# Reading the interface between a nanobody and FlgN

A lone methionine sat on a helix of the site examined here, amid aliphatic side chains, acidic groups and arginines. It belonged to the target, the bacterial protein FlgN, and the binder was a nanobody (VHH).

Target sequence: MRKSAWEKTQEEILKERAEVLGRAGEALAAALSELDRIDRLIVESMRTAGESPGREALAEINGEIRRYNRAREYAELRYYYLIVTREAMGIRRHKAVEEVYRIPPKRKYL

Starting nanobody: QLQLQESGPGLVKPSETLSLTCTVSGGSINLDTYAWGWIRQPPGKGLEWIGHIGEGGSTNYNPSLENRVTISVDTSKNQFSLKLSSVTAADTAVYYCARFYITFLGRVELLYRGQGTLVTVSS

Folding the sequences together gives this model.
């Protein structure tokens, strides 16, 4: 027997909500991946500069830290969107999100 | 030039506490950006991370050693230290003080280390 029209509509709503949550989570994961990529650039620049970086090397590292902090602001925005999306769907506990998608603190300049 | 210099006894008896000091010169200990700590290399083996102290004075230790390790910093002397209690022959190694960068995923990246000091645990 086929499901009622009401049951089919409820299933489509749930599926659409799951897709929206998936896209929001993927956007946040991509934002966090960009932070990891910038961290690798920072480490490479610190290693290239050596134990006592000169003024030009410090400026380069600080430029990368600024880029990191900008990307962090965007990741914070994507985290907010995910939380709002979850709450709009009636999900009020966000521990799983907090454990998987931690937003790191701002990095201080050298 | 920034320089990290290890100091302390080269011979320690079993069951006693290994105590080392790292003196930093040519720059200041910055806990905001860097972590500072210790690595060691037992004879014929690779480098082993012992632990570090970082932002807010927070410490992180290698789980295999954490019950025996204390790392502390004295910013007024521009020094940090290692204490490893209850040593055995397995703790014989070259000990290095080091400066680290900690990525947001928690990876410990070695940036710079001292020349190292051999500590032998023997009766």
């Amino acid at each position: 027997m086929r499901k009622s029209a009401w049951e089919k509509t409820q299933e489509e709503i749930l599926k659409e909500r799951a897709e929206v949550l998936g896209r929001a989570g993927e956007a946040l994961a991509a934002a966090l991946s960009e932070l990891d990529r910038i961290d690798r650039l920072i480490v490479e620049s610190m290693r290239t500069a050596g134990e006592s970086p000169g003024r030009e090397a410090l400026a380069e590292i600080n430029g990368e830290i600024r880029r990191y902090n900008r990307a962090r602001e965007y990741a914070e925005l994507r985290y907010y969107y995910l939380i709002v999306t979850r709450e709009a769907m009636g999900i009020r506990r966000h521990k799983a999100v907090e454990e998987v998608y931690r937003i790191p603190p701002k990095r201080k300049y050298l | 030039q920034l320089q990290l210099q290890e100091s302390g006894p080269g011979l320690v008896k079993p069951s006693e506490t290994l105590s080392l000091t790292c003196t930093v010169s040519g720059g200041s200990i910055n806990l905001d950006t860097y972590a500072w700590g210790w690595i060691r290399q037992p004879p014929g083996k690779g480098l082993e991370w012992i632990g570090h102290i970082g932002e807010g004075g927070s410490t992180n230790y290698n789980p295999s050693l954490e019950n025996r390790v204390t790392i502390s910093v004295d910013t007024s002397k521009n020094q940090f230290s290692l204490k490893l209690s209850s040593v055995t022959a397995a703790d014989t190694a070259v000990y290095y003080c080091a400066r680290f960068y900690i990525t947001f995923l928690g990876r410990v990246e070695l940036l710079y280390r001292g020349q190292g000091t051999l500590v032998t645990v023997s009766s």

All structures and outcomes below were computed from models of the interface, and none was measured. Each design was compared with its parent, the best design up to that point. Numbering runs sequentially along each chain and does not follow an antibody scheme. Mutations always refer to the binder.

## 1. Y34F

Y34F removed a hydroxyl from CDR1. The starting nanobody could not be placed reliably on FlgN, so the tyrosine's contacts were unknown. When Y34F was applied, predicted binding went up, and this design became the parent.

A defined complex appeared, with the new ring against target M46 and L110. These nonpolar partners probably suited phenylalanine better than tyrosine, whose hydroxyl is costly to bury without a hydrogen bond.

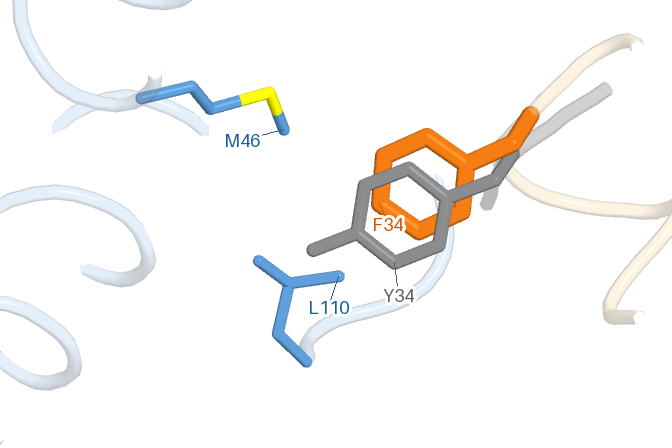
Y34F is shown with the old side chain in gray, the new one in orange, and target M46 and L110 in blue. Dashes in these pictures mark polar contacts in a single prediction; the discussion ignores those that don't recur across predictions.

## 2. T33V

T33V swapped a hydroxyl for a methyl on a CDR1 residue that rested against target L110. With T33V, modelled binding came out weaker than for the parent.

The nanobody no longer had a dependable placement. Valine closely matches threonine in shape and should suit a leucine neighbour, so the contacts did not explain the loss.

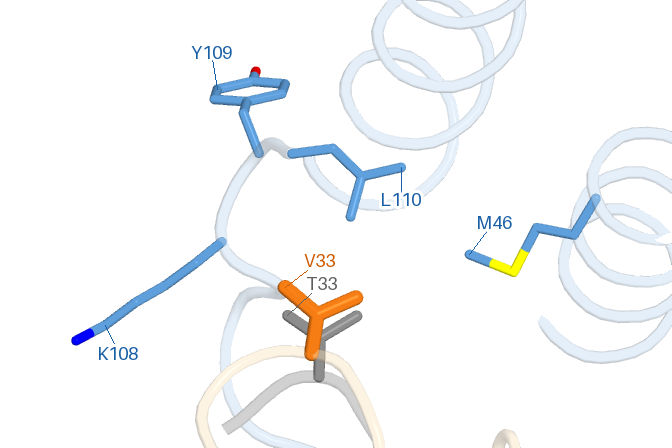
T33V is shown with target M46, K108, Y109 and L110.

## 3. L111Y

L111Y put an aromatic ring where a CDR3 leucine touched target M46. Relative to the parent, it was predicted to strongly disfavor complex formation.

No trustworthy arrangement of the two chains emerged. Tyrosine may have been too bulky or too polar for the space beside the methionine.

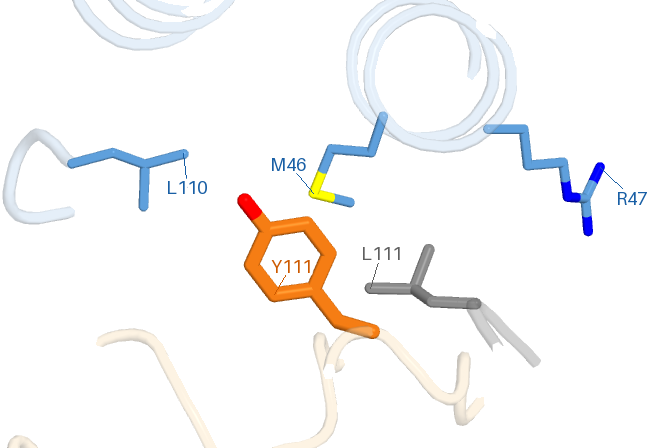
L111Y is shown with target M46, R47 and L110.

## 4. F34I+Y101V+F104E

This design replaced three aromatic residues. Binder F34 touched target M46 and L110. Binder Y101 lay against target D39, I42, V43, M46 and R107, hydrogen bonding to the aspartate and the arginine. Binder F104 met target L32, L35, D36 and P104, while its backbone bonded to target D39. Once all three were mutated, computed binding fell sharply.

The binding mode became uncertain. Smaller side chains probably left hydrophobic surface uncovered, and glutamate brought negative charge toward aspartates, but the blame could not be divided.

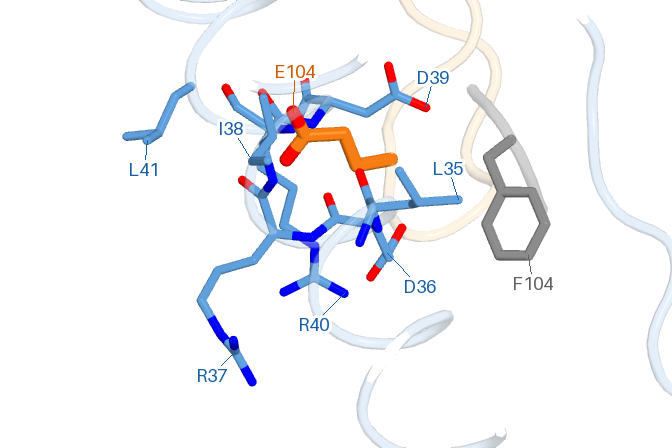
F104E is laid onto the parent's pose, with target L35 through L41 drawn.

## 5. F34W+I102R+L110Y

All three mutations added bulk. Binder F34 sat against target M46 and L110, while binder I102 and L110 made backbone hydrogen bonds to target R107 and R47, respectively. With the combination, predicted binding came out far weaker than for the parent.

No reliable complex was found. Crowding by the larger rings was one possible cause, and placing an arginine near target R107 was another.

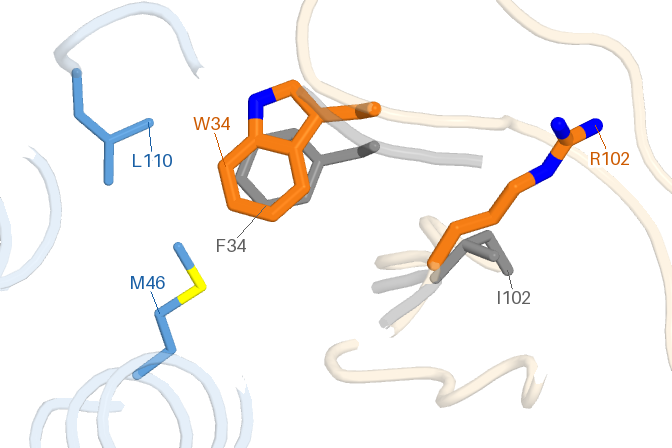
F34W and I102R are shown with target M46 and L110.

## 6. F104D+R107W+L111F

These mutations all fell in CDR3. Binder F104 contacted target L32, L35, D36, D39 and P104, binder R107 formed a salt bridge with target D36 close to target R40, and binder L111 touched target M46. Relative to the parent, the set seemed in the models to greatly disfavor association.

The new contacts could not be established. Putting aspartate among leucines and other aspartates was a plausible cause, though either new ring could have contributed.

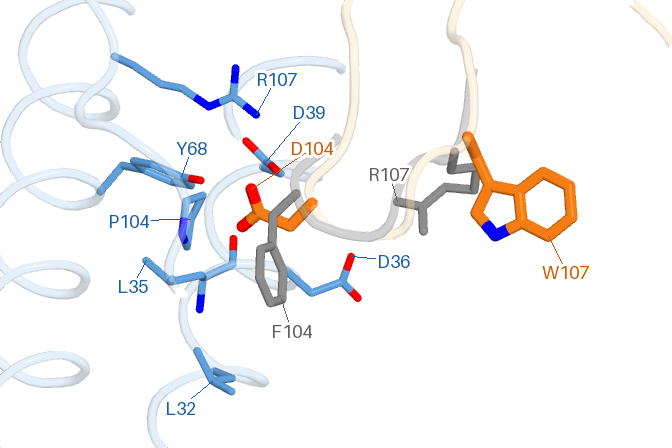
F104D and R107W are laid onto the parent's pose, with target L32, L35, D36, D39, Y68, P104 and R107.

## 7. R107S

R107S shortened the binder arginine that paired with target D36 and lay near the like charge of target R40. When it was applied, predicted binding rose, and R107S joined Y34F in the parent.

Serine made no persistent contact with FlgN, and binder F104 lost its contact with target D36. Relief from repulsion may have outweighed these losses. An exposed salt bridge often contributes little, because both charges already interact well with water.

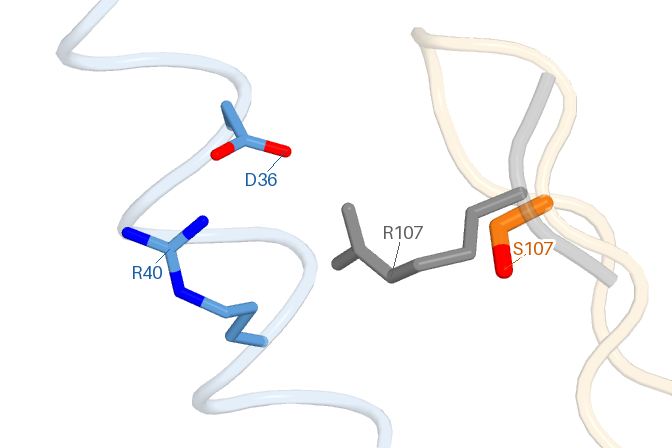
R107S is shown with target D36 and R40.

## 8. N60S

N60S altered a CDR2 residue that had no lasting contact with the target. With N60S, computed binding came out about equal to that of the parent.

Serine did not engage FlgN either, which likely explained the neutral result. The mutation was not carried forward.

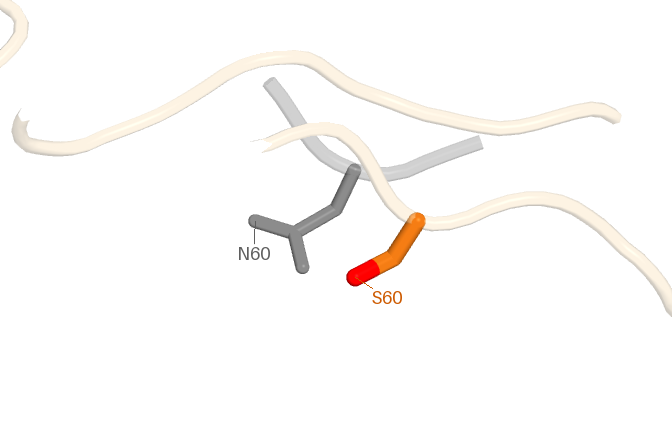
N60S is shown with no target residue near enough to draw.

## 9. T33V+G57E+I102V

This design changed one residue in each CDR. Binder T33 touched target L110, binder G57 had no regular partner, and the backbone of binder I102 bonded to target R107. Relative to the parent, the trio was predicted to favor complex formation, and all three mutations were kept.

Both valines preserved the earlier contacts, and E57 found no steady partner. Elsewhere, binder E55 gained a salt bridge with target K108, so a small loop adjustment may have helped. No single mutation could be credited. T33V had fared worse alone in an earlier parent, so either its effect depended on context or its companions outweighed it.

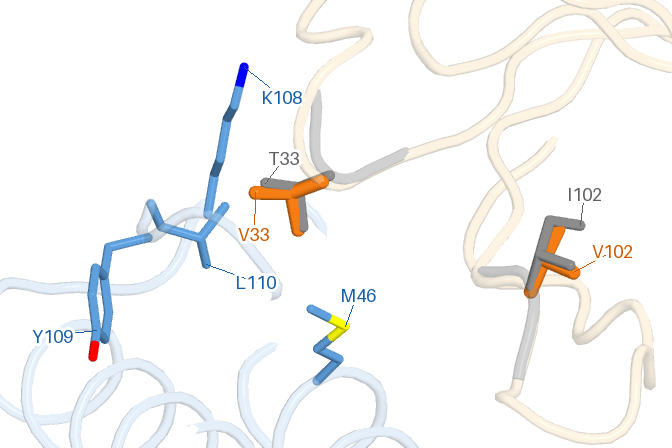
T33V and I102V are shown with target M46, K108, Y109 and L110.

## 10. Y112N

Y112N replaced a CDR3 ring that leaned against target E51. When it was introduced, modelled binding dropped steeply.

Asparagine only grazed that glutamate. Binder Q1 gained a backbone hydrogen bond to target S52, and binder F104 touched target D36 again, but these apparently could not replace the broad surface of the tyrosine.

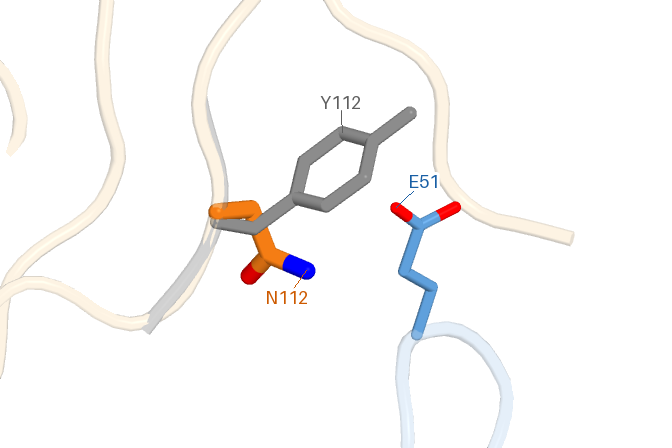
Y112N is shown with target E51.

## 11. F34P+F104W+E109Q

Of the residues changed here, binder F34 contacted target M46 and L110, and binder F104 contacted target L32, L35, D39 and P104. Binder E109 lay against target V43 and formed a salt bridge with target R47. With these mutations, predicted binding came out much weaker than for the parent.

The nanobody had no clear position on FlgN. Proline could have distorted CDR1, tryptophan could have been too large, and glutamine lacked the charge for the bridge, but these effects were not separable.

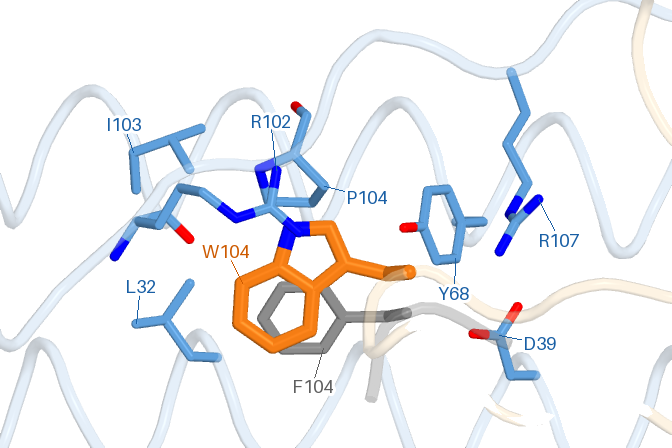
F104W is laid onto the parent's pose, with target L32, D39, Y68, R102, I103, P104 and R107.

## 12. D32Q

D32Q neutralized a CDR1 aspartate that touched target K108 and formed a salt bridge with it. Relative to the parent, it was computed to strongly disfavor the complex.

Glutamine still touched the lysine, and binder V33 now did too, but the salt bridges from binder positions 32 and 55 both disappeared. The lysine seemed to need opposite charge as well as contact.

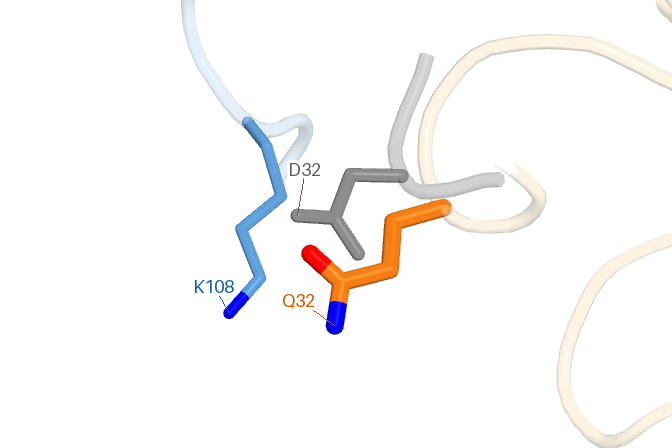
D32Q is shown with target K108.

## 13. E109D

E109D removed one methylene from the glutamate that lay against target V43 and paired with target R47. When it was applied, predicted binding went down by a wide margin.

Aspartate retained both interactions, and binder F104 gained a backbone hydrogen bond to target R102. The contacts therefore did not account for the loss, although the shorter reach may have strained the loop.

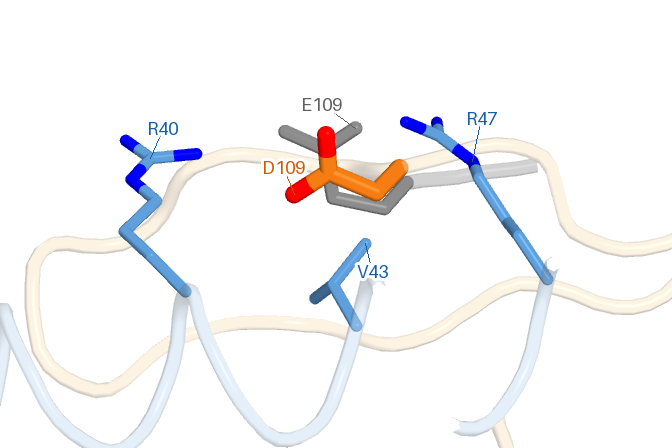
E109D is shown with target R40, V43 and R47.

## 14. F104L

F104L exchanged an aromatic side chain for an aliphatic one. The phenylalanine nestled against target L32, L35 and P104, with a backbone hydrogen bond to target D39. With F104L, modelled binding came out far weaker than for the parent.

This single mutation was enough to leave the complex undefined. Hydrophobicity alone seemed insufficient here, and the ring's size and flat shape probably mattered.

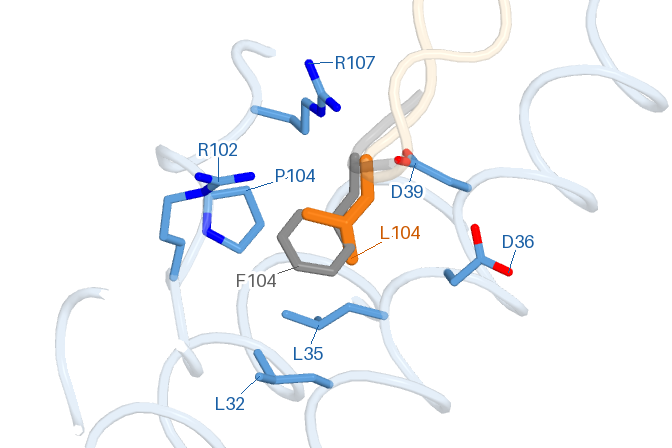
F104L is shown with target L32, L35, D36, D39, R102, P104 and R107.

## 15. L110E

L110E placed a negative charge on a binder residue whose backbone bonded to target R47. Relative to the parent, it was predicted to disfavor complex formation.

The backbone bond survived, but no salt bridge formed with the arginine. The unchanged contact offered no explanation, though leucine may have helped support the shape of CDR3.

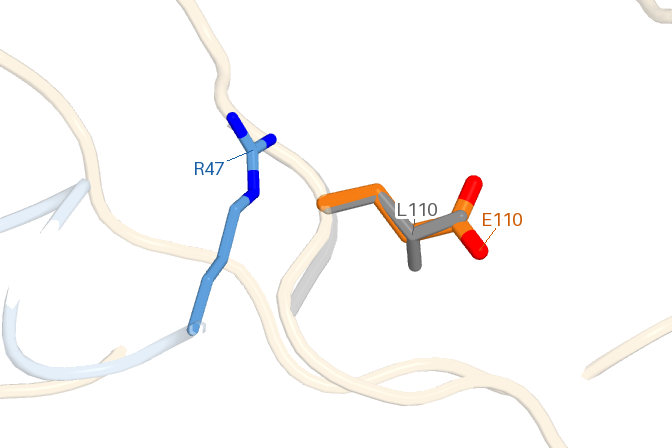
L110E is shown with target R47.

## 16. N30L+L105N+L110F

This design altered binder N30, which only brushed target L110; binder L105, which rested on target D36; and binder L110, whose backbone bonded to target R47. When the three mutations were applied, computed binding fell heavily.

The chains could not be positioned with confidence. Losing either CDR3 leucine might have unsettled that loop, but an effect of N30L could not be excluded.

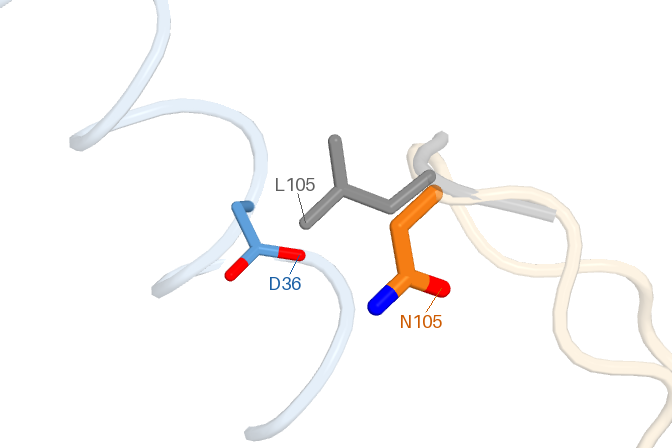
L105N is shown with target D36.

## 17. F34A

F34A reduced the side chain that touched target M46 and L110 to a methyl group. With F34A, predicted binding came out far below that of the parent.

Alanine kept no stable contact with FlgN, and binder L2 lost its packing against target E51. The ring probably both covered the hydrophobic patch and helped set the nanobody's orientation.

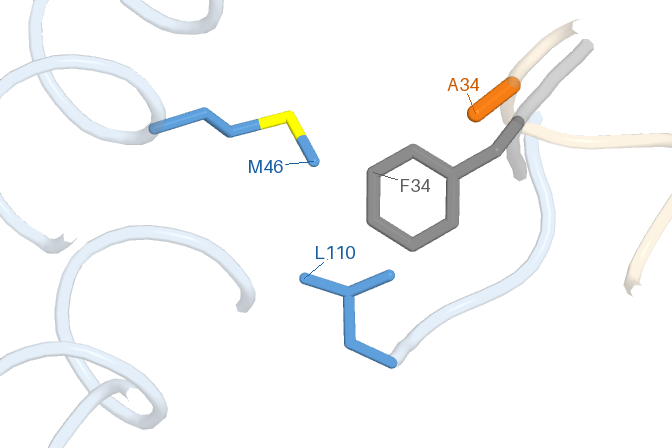
F34A is shown with target M46 and L110.

## The resulting nanobody

Design 9 was the best overall, carrying T33V+Y34F+G57E+I102V+R107S. Its predicted binding was far better than that of the starting nanobody, although its interface was modelled with only moderate confidence.

Final sequence: QLQLQESGPGLVKPSETLSLTCTVSGGSINLDVFAWGWIRQPPGKGLEWIGHIGEGESTNYNPSLENRVTISVDTSKNQFSLKLSSVTAADTAVYYCARFYVTFLGSVELLYRGQGTLVTVSS

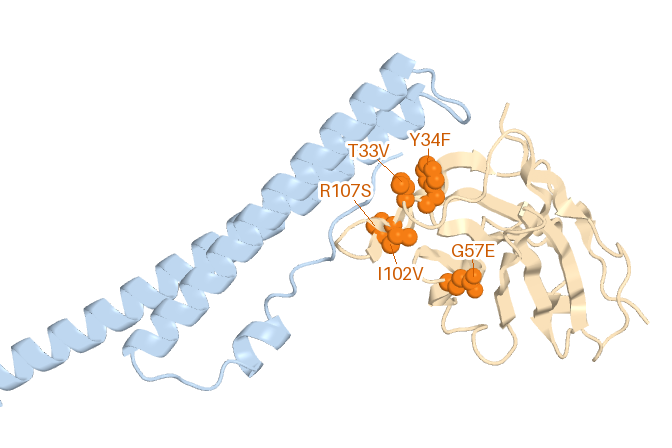
The whole final complex is shown with FlgN in pale blue, the nanobody in pale orange, and side chains that differ from the start as orange spheres.

## What FlgN wanted from a binder

The predictions favored an interface built around aromatic rings. Single mutations supported binder F34 against target M46 and L110, binder F104 against target L32, L35 and P104, and binder Y112 against target E51. Binder Y101 linked the helix around target D39 to target R107, though it was never mutated alone. Beside target M46, binder position 111 favored leucine over tyrosine.

The models also favored acids facing the target's basic residues: binder D32 and E55 at target K108, and binder E109 at target R47, where aspartate was a poor substitute. Binder positions 102 and 110 supplied backbone hydrogen bonds and carried aliphatic side chains in the best design. At binder position 107, near target R40, serine was preferred to arginine.

The predictions argued against shrinking the rings at binder positions 34, 104 and 112, placing tyrosine at 34 or 111, neutralizing 32, shortening 109, or putting glutamate at 110. At this modelled interface, even substitutions that preserved charge or hydrophobicity could be costly when they changed length or shape.